Designing a nanobody against a Thermodesulfobacterium hydrogenase subunit D domain

Our target was the F420-non-reducing hydrogenase iron-sulfur subunit D domain-containing protein from Thermodesulfobacterium.

Target sequence: MKGKTLMFVCRELGSEEEMKDREDIVLKTLDCAGDLTVFEVLKALEEGFQQVFVVGCKKGTCKSRIGNLRAEKRMATVRRYLGKWAEGYRLEMVYLNKEKGQTLLDQILKA

Starting nanobody, numbered sequentially along the chain: DVQLQASGGGSVQAGGSLRLSCVASQNISRFLFLGWYRQVPGSQRERVALILNEYTDYAGSVEGRFTISRDNAKNSIYLQMNNLKPEDSAVYYCRASSRNAYWGQGTQVTVSS

The two are predicted to dock like this:
Amino acid sequence: MKGKTLMFVCRELGSEEEMKDREDIVLKTLDCAGDLTVFEVLKALEEGFQQVFVVGCKKGTCKSRIGNLRAEKRMATVRRYLGKWAEGYRLEMVYLNKEKGQTLLDQILKA
Amino acid sequence: DVQLQASGGGSVQAGGSLRLSCVASQNISRFLFLGWYRQVPGSQRERVALILNEYTDYAGSVEGRFTISRDNAKNSIYLQMNNLKPEDSAVYYCRASSRNAYWGQGTQVTVSS
């Protein structure tokens, strides 16, 4: 059983137009993955999203290496605040390599 | 099924204080998110305060004036409202949620200038 999905995506990696035909997926654009806040993720979970993805550049190929690390730490902080409840959610940090033709939808399907 | 009963509203002059209470019919430790929302006629409900585990969050308009708390032994959630302003006038609702959300019936707060 799949719940509603929210994707936080770096502006350079994708747009809402790529997902306009998917009613089960909501996409929010960030300037950088490192701009993701713990509050934004918790707000999404309170609103009823059960799956939250943060999409960054492929590891080792992104100029914003610190941004990806910050996003990973913030997702870990969310899991810590959730405690035992974290098992009821999918909170994923995923990476997109547009040079290899990967799409946002490919990352959701793989996960 | 979960029932939430909100109380503690009333009329107060600006600068005054009120304490809202919300009693749950089940153990509130079963819920991940506990919070207070408010609504004026013609507007959407807005979140006023949220508490989960060690994390609390407040709307900017009430930061420093309102405090959310919980008492697991009494199955209760509280909102201490200090230095009230006329724009705080609204119906206040408590909310408890994890996968599903449950709402209280609301309690009216009216602040006179």

Every structure and every effect on binding described here was computed rather than measured.

We began with R99H, which, computed against the starting design, was about flat for binding. Arg99, in the binder's CDR3, had hydrogen-bonded to the target's loop residue Gln50 and rested against it. Histidine kept the hydrogen bond without the packing, which suggested that the packing contributed little. The starting sequence remained the working design.

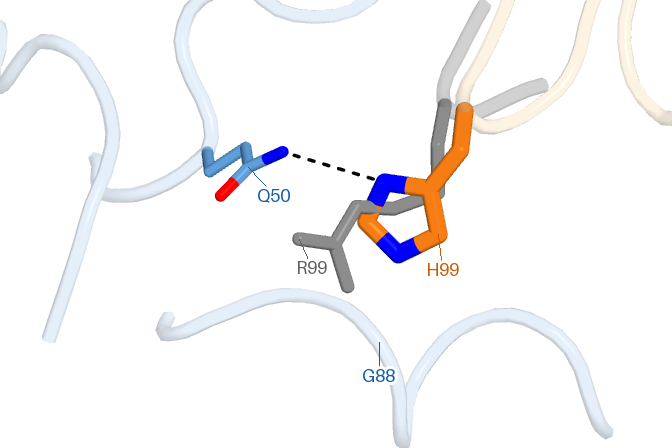
R99H beside target Gln50 and Gly88, with the old side chain in gray, the new one in orange and target residues in blue. Here and below, any dashes link polar atoms that lie close in one sampled model; a bond that most other predictions lack is treated as absent in the text.

The binder with F31V and L32W was a weaker predicted hit than the working design. In its CDR1, Phe31 had only grazed the target's Trp85, while Leu32 had nestled among Leu82, Trp85 and Tyr89. The variant could not be placed reliably on the target. Tryptophan may have been too bulky there, though either replacement could have been responsible, and both were dropped.

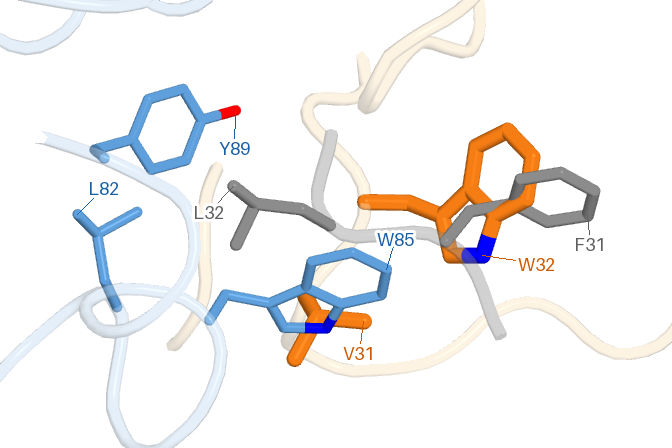
L32W and F31V with target Leu82, Trp85 and Tyr89.

The predicted effect of L52A with S98T was to improve target engagement. In CDR2, the small alanine still reached the target's Leu42. In CDR3, Ser98 had packed against target Trp85, whereas threonine only brushed Trp85 and Tyr89. Elsewhere, the binder's Asn53 gained packing against Trp85, and its Arg47 lost packing against target Glu46. Trimming Leu52 perhaps let CDR2 settle more comfortably, but the gain belonged to the pair, and both entered the working design.

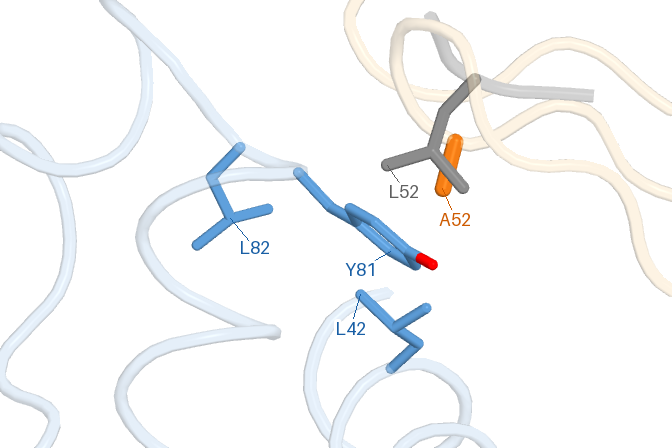
L52A with target Leu42, Tyr81 and Leu82.

Carrying L32I, the binder formed a far weaker modelled interaction than the working design. Leucine's fit against the target's Leu82, Trp85 and Tyr89 gave way to an uncertain binding arrangement. Isoleucine is the same size and similarly oily but branches nearer the backbone, so shape seemed to matter here. Leu32 stayed.

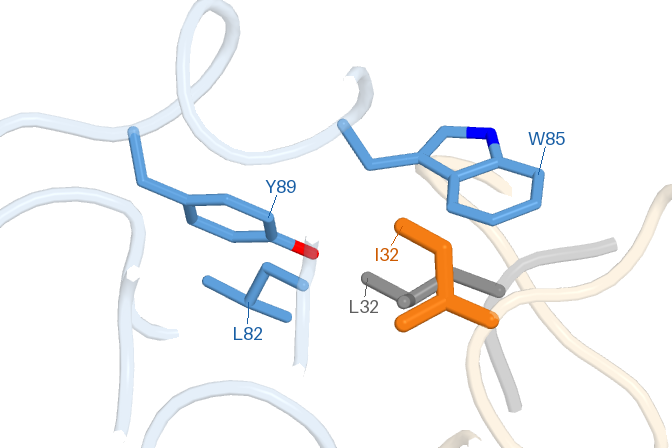
L32I with target Leu82, Trp85 and Tyr89.

The F33P replacement sharply reduced predicted affinity and was set aside. Phe33, in CDR1, had lain against Leu45 and Glu46 on a target helix; with proline, no dependable complex emerged. Proline removes the broad aromatic face and also constrains the backbone, and either could have caused the loss.

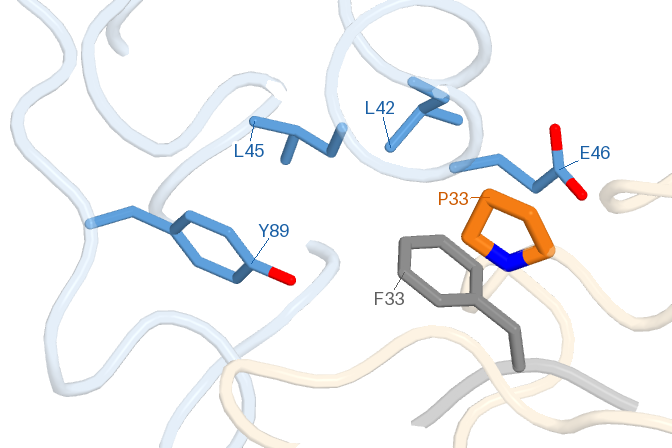
F33P with target Leu42, Leu45, Glu46 and Tyr89.

Computed against the working design, F31L was negative for binding. Both side chains only skimmed the target's Trp85, so the direct contacts explained little. The binder's Asn53 did lose its packing against that tryptophan, hinting that the ring at position 31 helped to position neighboring loops. Phe31 was retained.

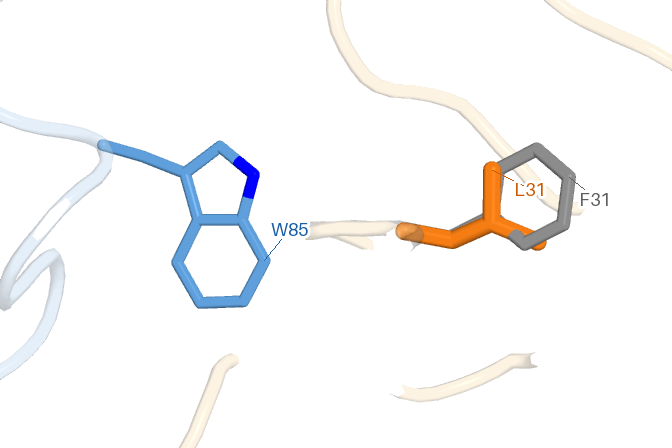
F31L beside target Trp85.

In the next step, the binder with F33L and Y55G was a far weaker predicted hit. Phe33 had covered the target's Leu45 and Glu46, and Tyr55 in CDR2 had leaned on target Tyr81. With both rings gone, the binder had no convincing placement. Lost packing surface and a loop loosened by glycine were plausible causes that this step could not separate. Neither replacement was kept.

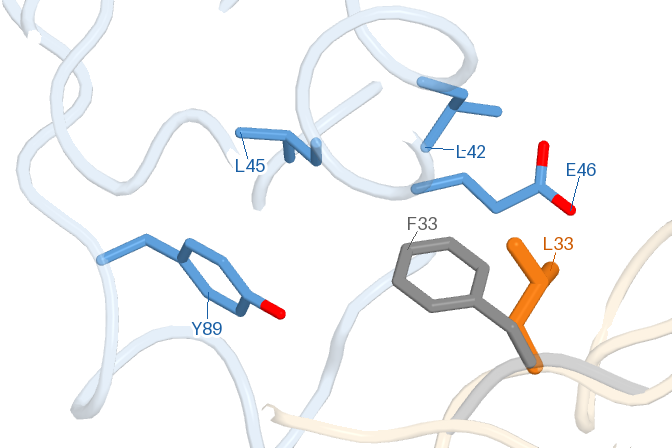
F33L, overlaid on the earlier design's pose, with target Leu42, Leu45, Glu46 and Tyr89.

The effect of L32N with L50D was a large drop in computed engagement, and the pair was discarded. Leu32 had met the target's Leu82, Trp85 and Tyr89, and Leu50 in CDR2 had met target Glu46. The new contacts could not be established. Asparagine would presumably have put a polar amide into a hydrophobic patch, and aspartate a negative charge beside another.

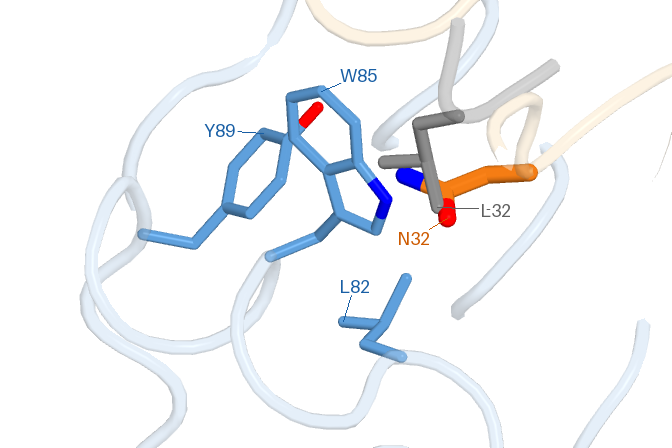
L32N with target Leu82, Trp85 and Tyr89.

Carrying F33Y, the binder was predicted to interact far more weakly than the working design. Tyrosine added just a hydroxyl to the ring that had rested on the target's Leu45 and Glu46, yet the bound orientation became uncertain. The site may have lacked room for that group, or a partner to hydrogen-bond with it. Phenylalanine stayed.

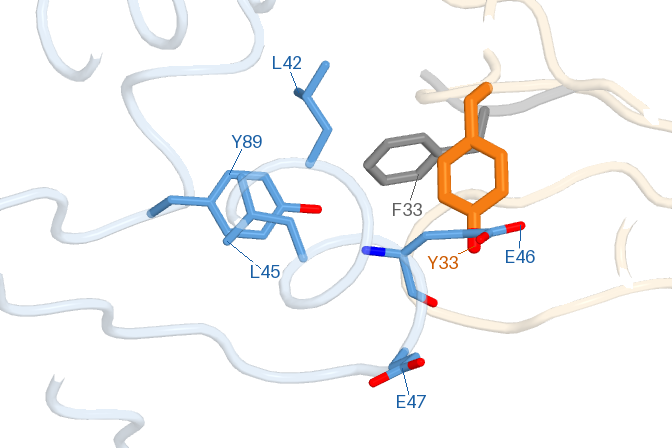
F33Y, overlaid on the earlier design's pose, with target Leu42, Leu45, Glu46, Glu47 and Tyr89.

The L32F and L50Y replacements together reduced predicted affinity. Phe32 kept the target's Leu82 and Trp85, gave up Tyr89 and reached Leu42 and Tyr81, while Tyr50 kept target Glu46 and added Lys43. Target Trp85 gained a backbone hydrogen bond with the binder's Arg30 and packing from Thr98, but lost packing from Asn53. The binder's Arg47 also came near the similarly positive Lys43. The larger rings apparently shifted the fit without improving it, and both leucines were retained.

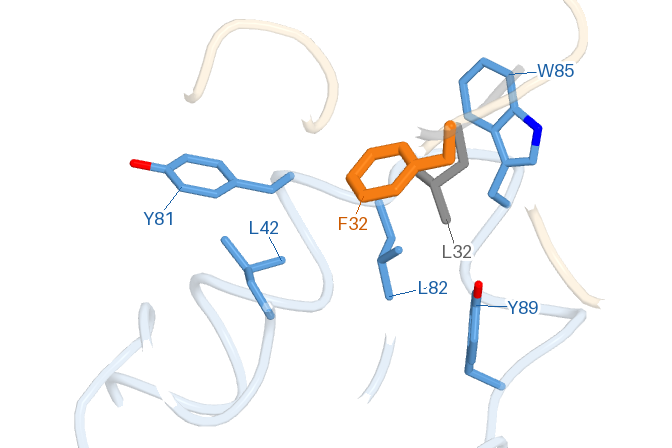
L32F with target Leu42, Tyr81, Leu82, Trp85 and Tyr89.

Computed against the working design, L32K with E54Y was strongly negative for binding, and the pair was left behind. There was no trustworthy complex to inspect. Glu54, in CDR2, had made no stable target contact in the working design, whereas Leu32 had sat among the target's Leu82, Trp85 and Tyr89. Burying a charged lysine there seemed the likelier problem, although it was not tested alone.

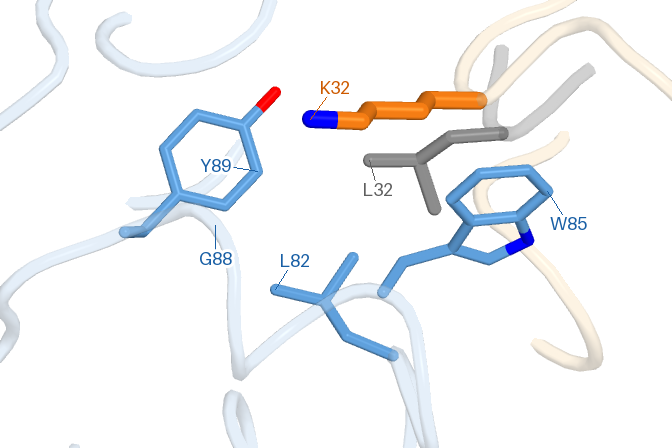
L32K with target Leu82, Trp85, Gly88 and Tyr89.

The binder with Y58A was a stronger predicted hit and became the working design. Tyr58, in CDR2, had no consistent contact with the target, and alanine only grazed its Phe39. Meanwhile the binder's Leu50 gained packing against Phe39, and its framework Arg47 formed a salt bridge with target Glu47, although it also approached the positive Lys43. The benefit therefore looked indirect, as though removing the ring let the neighboring surface seat better on the helix.

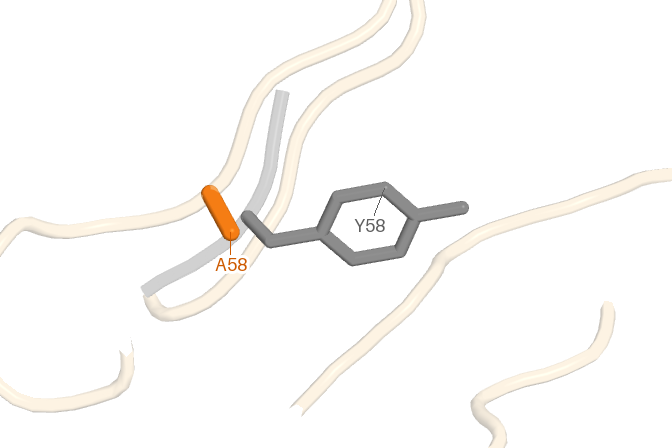
Y58A, with no target residue close enough to be drawn.

The modelled effect of F33V with T98L was greatly reduced engagement. Phe33 had packed against the target's Leu45 and Glu46, while Thr98 had only lightly touched Trp85 and Tyr89. The variant found no well-defined position. A short, branched valine probably could not span the same surface as the ring, though Leu98 may also have contributed. Neither was carried forward.

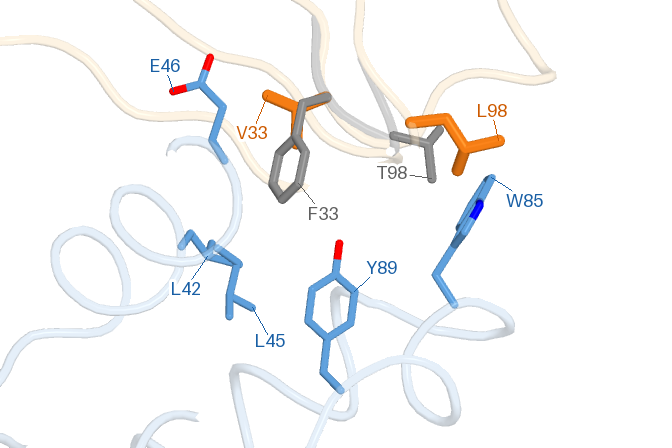
F33V and T98L, overlaid on the earlier design's pose, with target Leu42, Leu45, Glu46, Trp85 and Tyr89.

Carrying F33L alone, the binder formed a far weaker predicted interaction than the working design. No reliable arrangement replaced the ring's contacts with target Leu45 and Glu46. This replacement was thus damaging even with the binder's Tyr55 intact, suggesting that hydrophobicity without phenylalanine's flat shape was insufficient. It was dropped.

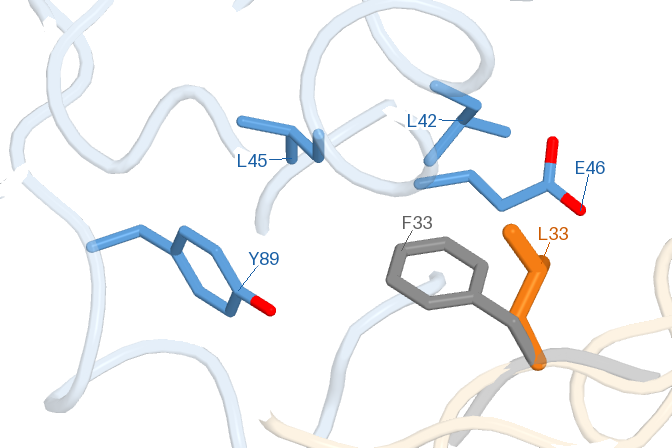
F33L on its own, overlaid on the earlier design's pose, with target Leu42, Leu45, Glu46 and Tyr89.

The F33T and R99S replacements steeply reduced computed affinity and were not kept. The binder's Arg99 had by then only brushed target Gln50, while Phe33 still lay on Leu45 and Glu46. The variant's contacts were unresolved, but the earlier single replacements pointed toward loss of the ring as the main cause.

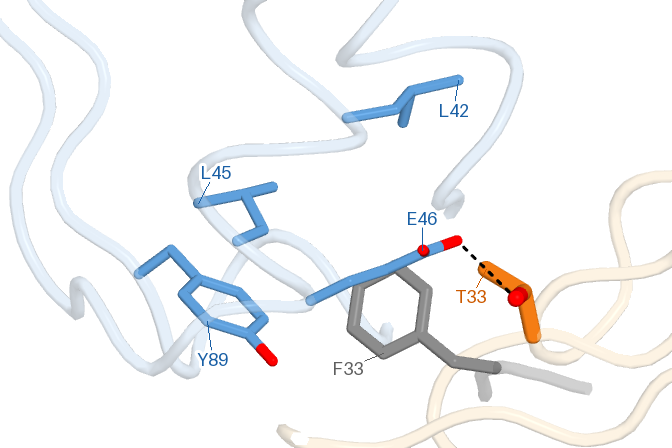
F33T with target Leu42, Leu45, Glu46 and Tyr89.

Computed against the working design, N53D was negative for binding. Asn53, in CDR2, had hydrogen-bonded to the backbone of target Tyr81 and packed against Trp85; aspartate kept only a glancing contact with Tyr81. An amide can donate a hydrogen bond to a backbone carbonyl and a carboxylate cannot, which probably explained the difference. Asn53 stayed.

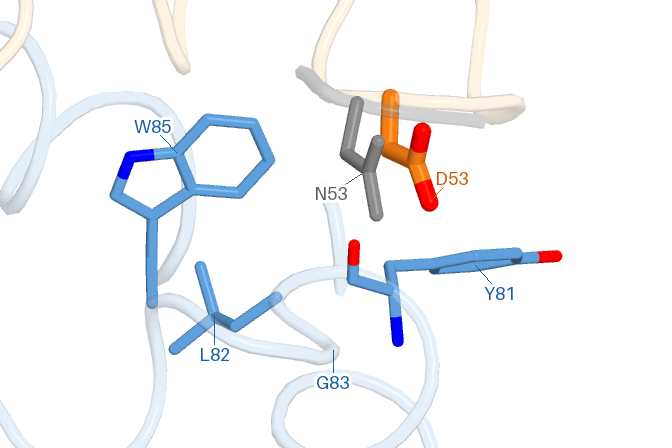
N53D with target Tyr81, Leu82, Gly83 and Trp85.

The binder with Y55W and D57I was a comparable predicted hit, leaving the working design unchanged. In CDR2, Tyr55 had by then spread across the target's Val38, Phe39, Leu42 and Tyr81, but tryptophan met only Tyr81. Asp57 had rested on target Phe39, and isoleucine added Leu42. A loss at one position may have offset a gain at the other.

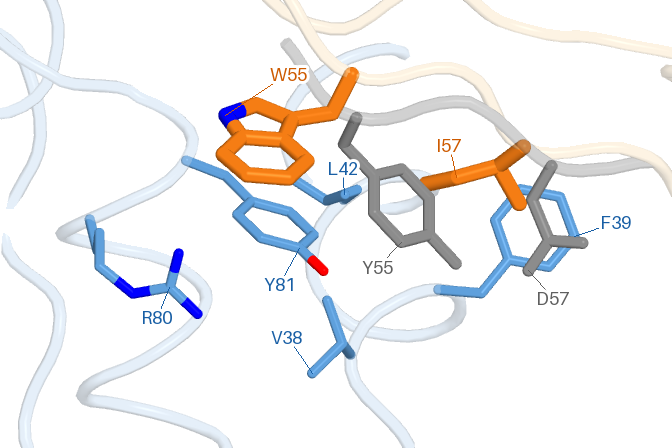
Y55W and D57I with target Val38, Phe39, Leu42, Arg80 and Tyr81.

The predicted effect of D57F with T98S was improved engagement, and both were adopted. Where Asp57 had met only the target's Phe39, phenylalanine reached Phe39, Leu42 and Tyr81, while the binder's Tyr55 withdrew from Val38, Phe39 and Leu42. The restored Ser98 skimmed target Trp85 and Tyr89 just as threonine had. Exchanging a charge for a ring on a hydrophobic surface was the natural explanation, although neither replacement was isolated.

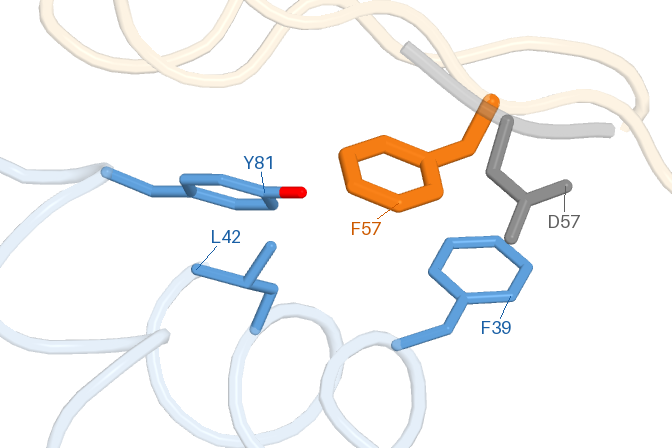
D57F with target Phe39, Leu42 and Tyr81.

That gave us the best design overall, which differed from the start by L52A, D57F and Y58A. It was predicted to bind far better than the starting nanobody, with moderate confidence in the modelled interface.

Final sequence: DVQLQASGGGSVQAGGSLRLSCVASQNISRFLFLGWYRQVPGSQRERVALIANEYTFAAGSVEGRFTISRDNAKNSIYLQMNNLKPEDSAVYYCRASSRNAYWGQGTQVTVSS

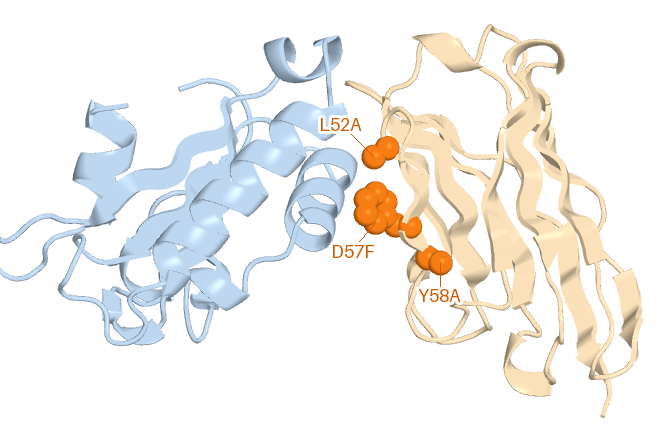
The whole final complex, with the target in pale blue, the binder in pale orange and side chains that differ from the start as orange spheres.

So what did this target want from a binder? In CDR1, the predictions favored two precisely shaped hydrophobic side chains: Leu32 against the target's Leu82, Trp85 and Tyr89, and Phe33 against its Leu45 and Glu46. Every variant that altered either fared worse, even the conservative L32I, F33L and F33Y. Beside them, phenylalanine was preferred to leucine at position 31.

In CDR2, the predictions favored hydrophobic cover for the target's Phe39, Leu42 and Tyr81, supplied by Leu50, a small Ala52 and the aromatic Tyr55 and Phe57, with alanine rather than tyrosine at position 58. They also favored a neutral amide at position 53, facing the backbone of target Tyr81. The target's Glu46 was held by a hydrogen bond from the binder's Tyr37 and salt bridges from Arg47 and Arg95, with Arg47 also reaching target Glu47, although those binder positions were never varied.

The predictions argued against reshaping binder positions 32 and 33, introducing polar or charged groups into the hydrophobic contacts, putting aspartate at position 53, and assuming that a larger side chain with more contacts would fit better.